# Mutating a minibinder against an Enterobacterales restriction endonuclease

The target is a restriction endonuclease from Enterobacterales.

Target sequence: MATVARRCEGVGAGARRSQEINTFPHFGQKIAYLRKIDPFVFEELLLEGFERRGFEVIRNRRYTGDGGIDGRVKIDGQTWLIQAKRYTSYIAVGHVRDFSDLLNATGARGFFCHTGKTREGTKSLIRGDSRMILVSGQKLLDLIATDAPFIPYPGYRPPTEMVHPEQETT

Starting minibinder: MSERFRRLFEEFKRELAEAEGASKEELLALYKRYARRLRGFSKEEINAFGDYLYKKIPGGEEEFFDALLEVDPELFFQLRTPQ

In silico complex, binder last:
Amino acid sequence: MATVARRCEGVGAGARRSQEINTFPHFGQKIAYLRKIDPFVFEELLLEGFERRGFEVIRNRRYTGDGGIDGRVKIDGQTWLIQAKRYTSYIAVGHVRDFSDLLNATGARGFFCHTGKTREGTKSLIRGDSRMILVSGQKLLDLIATDAPFIPYPGYRPPTEMVHPEQETT
Amino acid sequence: MSERFRRLFEEFKRELAEAEGASKEELLALYKRYARRLRGFSKEEINAFGDYLYKKIPGGEEEFFDALLEVDPELFFQLRTPQ
């Protein structure tokens, strides 16, 4: 466990981990893998996922120690906060409330990204918070391990751009 | 699937059913006990545990593979497809 995680330290580690995730054929295997990698690698996978889709990402290189905003992403001219938490079970409702409080205090919107499970009561709390979007399960895997379009909020319209322009010779 | 696998898998299903109401620690211990016994089985056979748990217990597939990765990381990584 720790030995596997240590092999993924460093700047390029997110790209290698994305490729390794895709070699597992099953959802549960992919999630188990993510739950054990180095937390900084997990955070970088998320930020790289946003960057691959053309979003401007601002990485937090100085940590405040306050429960960790891992970065920011600009979407439609607005800055969204990104918090990433690795869990092996149900997420802590207190962590969700703390992030909600931060978003309300700053007026920001944000993504709460996690590898755990979400109880129905916690889903209702998140649905009641207009500033927070949950990224977990298949949505998380789609973001970090695929090129699938990421729809950050209902009604988002991506900028008009060519998909894979160098590969469209046919 | 092999007859040896079917006997193990039926044992697992029976013990899991008897563990209704078990704590998360007790479930994790159960998953680890069975994960330690998976050497020699095919990828399809090992994945059947995950498929069963996916249907029966919310989050069970992930927790089973968490256990396998903890007790036998070499076997876990053998589940990858060739690139």

All structures and outcomes here come from computational prediction, not from measurement.

## L79P

Binder L79, in helix 5, rests against target Q29. With proline there, predicted binding is weaker, so the starting design remains the template, the best design so far and the basis for the next variant. The variant has no reliable bound pose. Proline lacks a backbone NH and restricts the chain, so it probably distorts the end of the helix.

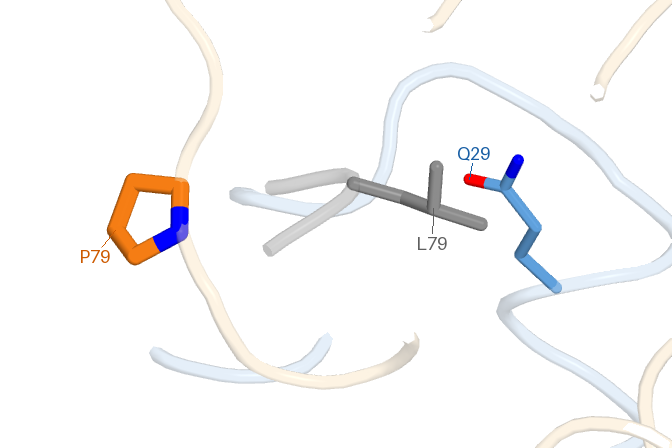
L79P overlaid on the template's pose near target Q29, with the old side chain in gray, the new one in orange and target residues in blue. Only one of the repeated predictions is pictured each time, with dashes for its possible hydrogen bonds; the text follows the consensus of the predictions, so the two can differ.

## E70Y

Binder E70 sits in helix 4 and makes no consistent contact with the target. The modelled interface deteriorates with tyrosine, and the mutation is dropped. The binder can no longer be placed confidently, so contacts don't explain the result. A bulky ring may simply be a poor substitute for an acid here.

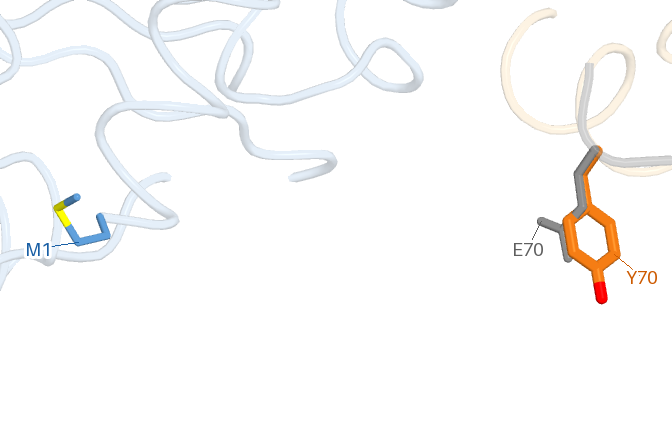
E70Y on the binder, shown with target M1.

## R7E/E70D

This variant reverses the charge of binder R7 in helix 1 and shortens E70 in helix 4, neither of which steadily touches the target. Predicted binding is about the same, and the template stays. E7 makes no lasting contact either, while D70 forms a salt bridge with target K36. Exposed ion pairs compete with water, which may be why this one brings no evident gain.

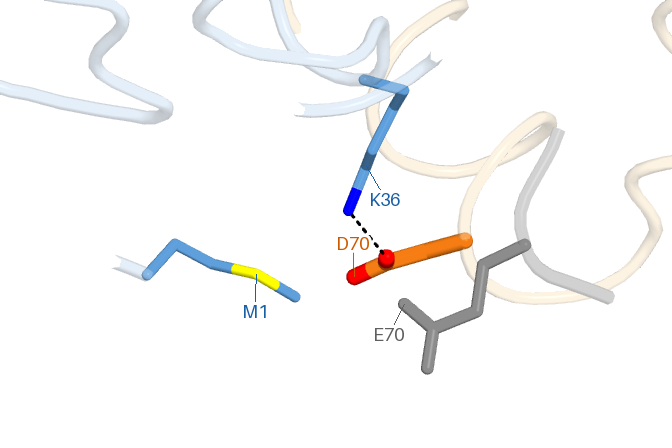
The E70D mutation, shown with target M1 and K36.

## E61L

In helix 4, binder E61 lies against target G28 and hydrogen bonds to its backbone. Leucine makes predicted binding weaker and is not kept. No trustworthy pose emerges. The cause could be the missing hydrogen bond or a branched side chain crowding the target backbone, and this variant alone cannot tell them apart.

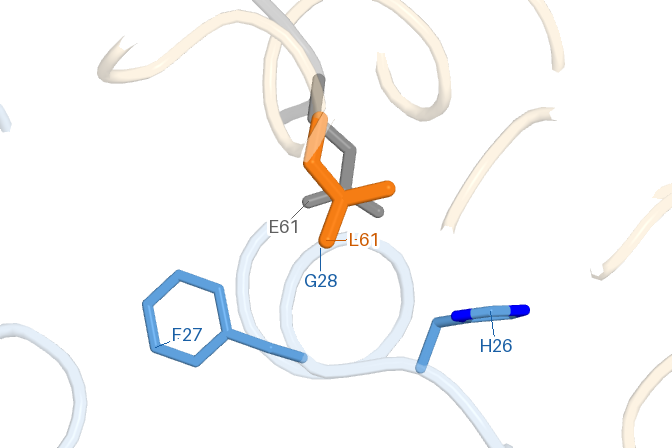
E61L beside target H26, F27 and G28.

## K24E

Binder K24, in helix 2, only grazes target S89. Reversing its charge improves the modelled interface, and this variant becomes the template.

E24 hydrogen bonds to target S89, leans on Y90 and forms salt bridges with K117 and R119. Elsewhere, binder E61 loses its hydrogen bond to target G28 in this model. The likely reason for the gain is electrostatic: lysine is a poor neighbor for a basic patch, so replacing it should relieve repulsion, whatever the new bonds add.

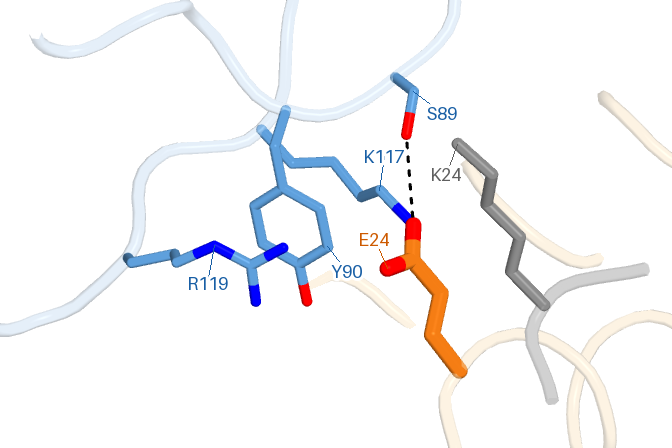
K24E with target S89, Y90, K117 and R119.

## F76M

The ring of binder F76, in helix 5, nestles among target F24, Q29, A32 and Y33. Predicted binding is far weaker with methionine, so F76 stays. The prediction does not settle on a bound arrangement. Methionine is hydrophobic too, but a slim, flexible chain probably cannot replace a broad, rigid ring in this partly aromatic site.

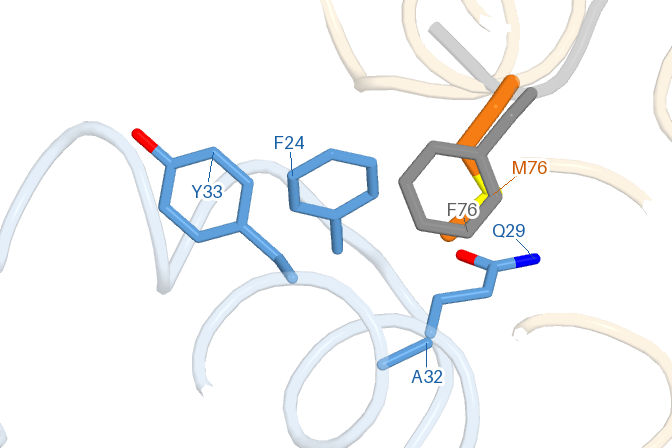
F76M among target F24, Q29, A32 and Y33.

## D66S

In the current template, binder D66 in helix 4 touches target A32 and makes a salt bridge with R35. Serine improves the modelled interface greatly, and D66S joins K24E in the template.

S66 hydrogen bonds to target R35, so the arginine still has a polar partner. A small neutral hydroxyl plausibly fits this close approach better than a carboxylate, which is costly to strip of water.

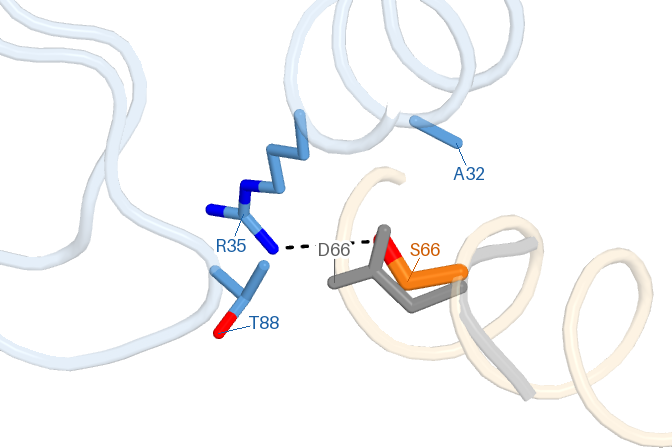
D66S near target A32, R35 and T88.

## S66E/R80H

Binder S66 hydrogen bonds to target R35. Binder R80, in the C-terminal loop, pairs with target E20 and lies along T23 and F24. Changing them to glutamate and histidine makes predicted binding much weaker, and neither is kept.

There is no dependable pose to inspect. Returning an acid to position 66 and removing the arginine's reach and charge could both hurt, but their shares cannot be separated.

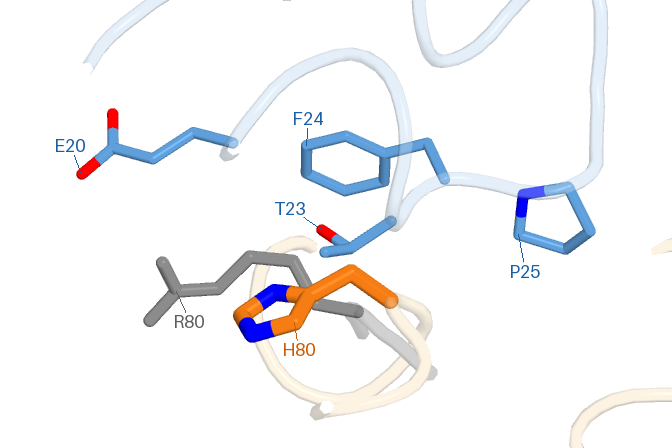
R80H from the S66E/R80H variant, with target E20, T23, F24 and P25.

## S66Y/R80H

Here tyrosine replaces binder S66, the partner of target R35, and histidine again replaces binder R80, the partner of target E20. The modelled interface deteriorates sharply, leaving the template as it was.

Y66 presses against target R35, K36 and T88, without the serine's hydrogen bond. H80 touches target T23 and F24 and hydrogen bonds to T23, but the bridge to E20 is gone. Binder E70 also picks up a salt bridge with target K36. The new contacts apparently fail to make up for the lost ones. Since both double mutants contain R80H, neither proves that a large residue at 66 is harmful by itself.

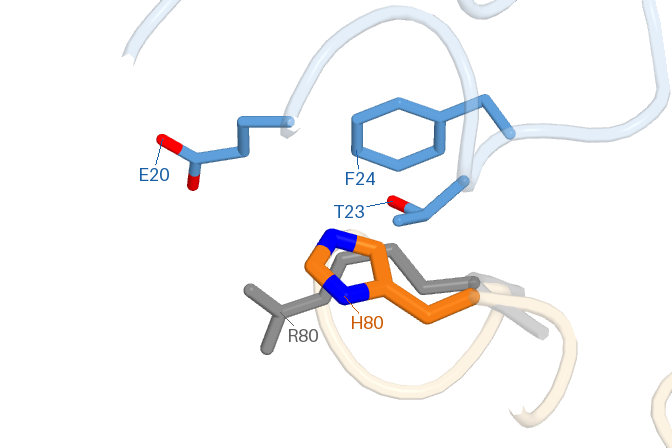
R80H from the S66Y/R80H variant, with target E20, T23 and F24.

## E24S/P73V

In this template, binder E24 rests on target Y90 and hydrogen bonds to it, while binder P73 in helix 5 has no regular partner. Serine and valine leave predicted binding essentially unchanged and are not carried forward.

S24 hydrogen bonds to target K117, and V73 touches target T3. Unless the valine masks a loss, position 24 does not strictly need an acid, which suggests that much of the K24E gain comes from removing lysine.

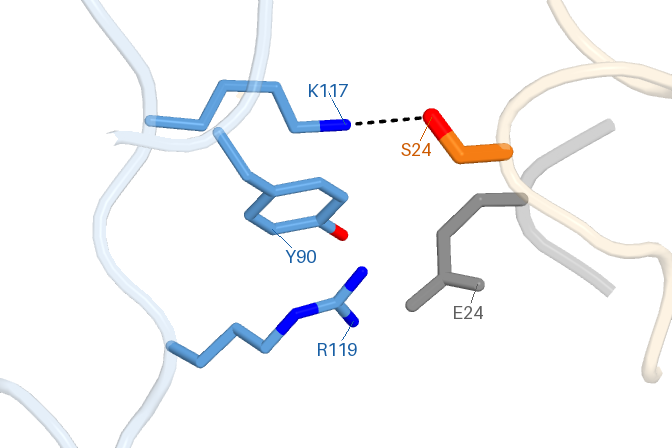
E24S with target Y90, K117 and R119.

## R80M

Binder R80 offers a charged tip to target E20 and also lies across T23 and F24. Predicted binding weakens when methionine takes its place, so the template keeps arginine.

M80 still sits against target E20, T23 and F24, but cannot form a salt bridge. With the packing largely preserved and nothing else mutated, the lost charge pair is the likeliest cause. That would also fit both R80H variants.

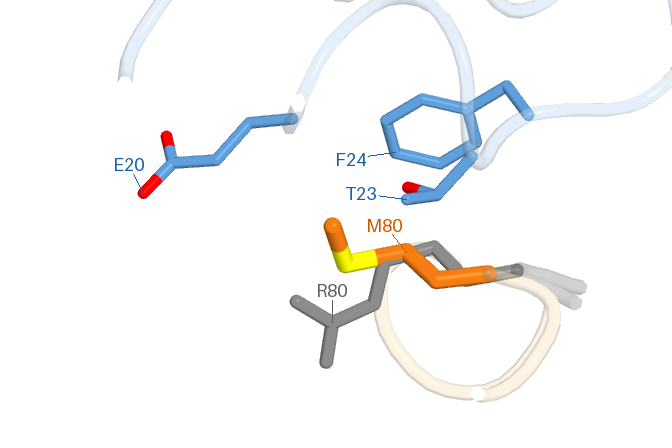
R80M next to target E20, T23 and F24.

## E61A/F77Y

Binder E61 contacts target G28 and, in this template, again hydrogen bonds to its backbone. Binder F77 in helix 5 lies against target F24 and Y33. With alanine and tyrosine, the modelled interface improves, and both mutations enter the template.

A61 only brushes target H26 and G28, and Y77 keeps the same aromatic partners. Target H26 gains a hydrogen bond involving the backbone of binder D51, plus a contact with binder F65. A small residue at 61 may let the binder settle closer to H26. If so, the trouble with E61L is more likely bulk than the lost hydrogen bond, though this pair alone cannot assign credit.

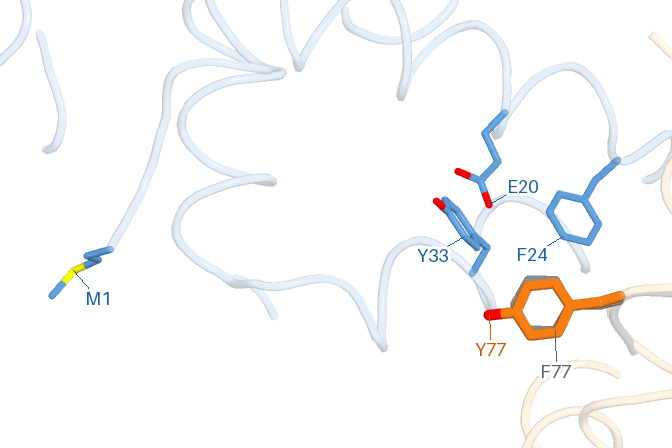
F77Y with target M1, E20, F24 and Y33.

## Y77F

This reversion removes the hydroxyl from binder Y77, which contacts target F24 and Y33, and leaves A61 in place. Predicted binding holds level, so Y77 stays in the template. F77 meets the same target rings. The hydroxyl therefore seems dispensable, which points to E61A as the source of the preceding gain.

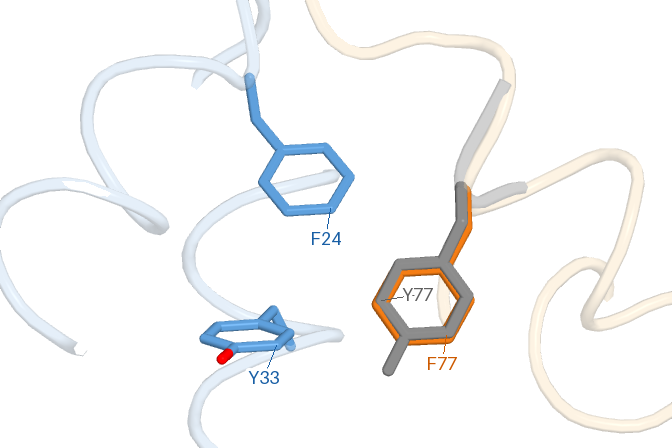
Y77F against target F24 and Y33.

## F65Q

Binder F65, in helix 4, covers target H26, G28 and Q29. The modelled interface deteriorates badly with glutamine, and the template is unchanged. The variant cannot be positioned on the target with confidence. Glycine leaves the target backbone accessible to a flat ring, and a flexible polar amide probably cannot cover that surface as well.

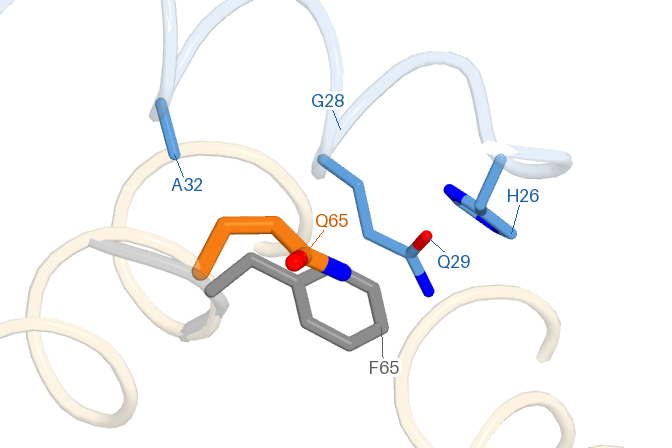
F65Q overlaid on the template's pose, with target H26, G28, Q29 and A32.

## Y54Q

In helix 3, binder Y54 leans on target F27. Glutamine makes little difference to predicted binding and is not adopted. Q54 just skims target H26 and F27, while binder T81 gains a contact with target P25. This ring seems much less important than binder F65, perhaps because it lies at the edge of the interface.

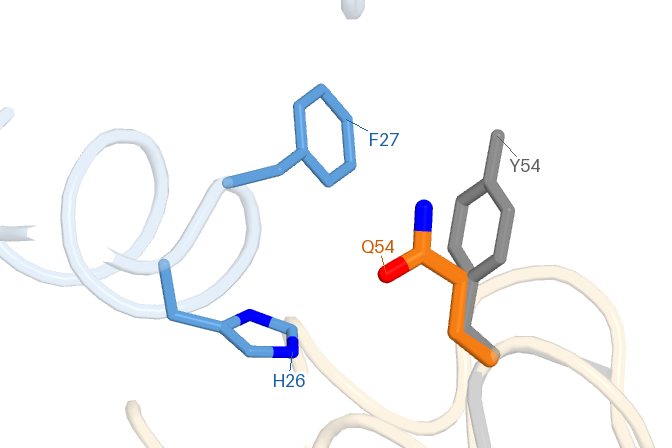
Y54Q near target H26 and F27.

## L79I

Binder L79, the helix 5 neighbor of target Q29, now becomes isoleucine. The modelled interface is neither better nor worse, and leucine stays.

I79 touches target P25 and Q29, and the backbones of binder I79 and F76 hydrogen bond to Q29, which loses its bond to binder N47. Binder R80 adds a hydrogen bond to target T23, and binder T81 meets target P25. These rearrangements seem to balance out. Tolerance of isoleucine supports the idea that proline's problem is its backbone.

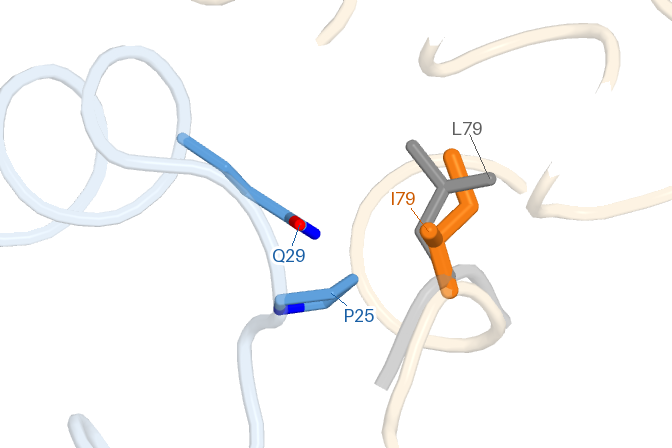
L79I beside target P25 and Q29.

## E63D

Binder E63, in helix 4, forms a salt bridge with target R35 and rests against K117 in the current template. Shortening it to aspartate makes predicted binding stronger, and the mutation is kept.

D63 forms salt bridges with both target R35 and K117 while still lying against the lysine. The charge is the same, so the gain probably comes from geometry, with the shorter side chain holding its carboxylate within reach of both partners.

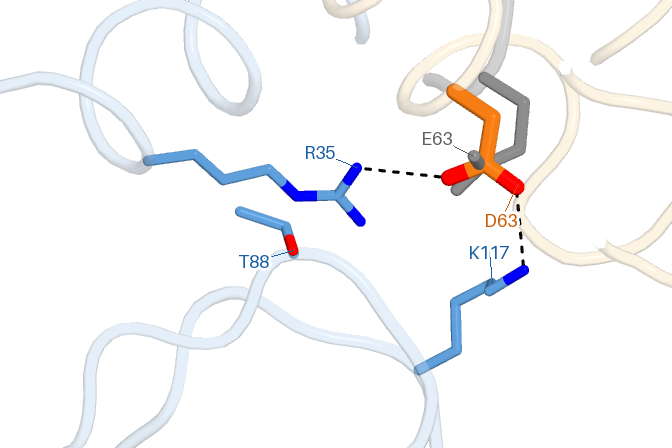
E63D with target R35, T88 and K117.

## K24E/E61A/E63D/D66S/F77Y

This combination is the best design of the series, with a confidently modelled interface and far stronger predicted binding than the start.

Final sequence: MSERFRRLFEEFKRELAEAEGASEEELLALYKRYARRLRGFSKEEINAFGDYLYKKIPGGAEDFFSALLEVDPELFYQLRTPQ

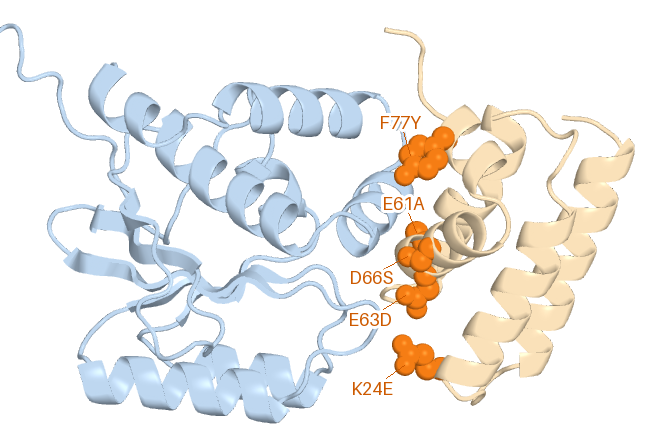
The whole final complex, with the target in pale blue, the binder in pale orange and the K24E/E61A/E63D/D66S/F77Y side chains as orange spheres.

## What this target wants from a binder

The predictions favor an aromatic center. Binder F65 covers target H26, G28 and Q29, and binder F76 sits among target F24, Q29, A32 and Y33. The non-aromatic replacement tried at each is very costly. Binder position 77 accepts phenylalanine or tyrosine, position 79 accepts leucine or isoleucine, and the ring at 54 is optional.

Around that center, the models favor carefully placed polar groups: arginine at binder position 80 for target E20, aspartate at binder 63 for target R35 and K117, and glutamate, or possibly serine, at binder 24 for the target's basic patch. Small side chains are preferred where helix 4 approaches the target, with alanine at binder 61 and serine at 66.

The predictions argue against lysine at binder position 24, leucine at 61, aspartate at 66, tyrosine at 70, proline at 79 and loss of the positive charge at 80. They also suggest judging each salt bridge in its setting, since those from binder positions 63 and 80 appear valuable, the one from 70 brings no evident benefit, and the one from 66 is better traded for a serine's hydrogen bond.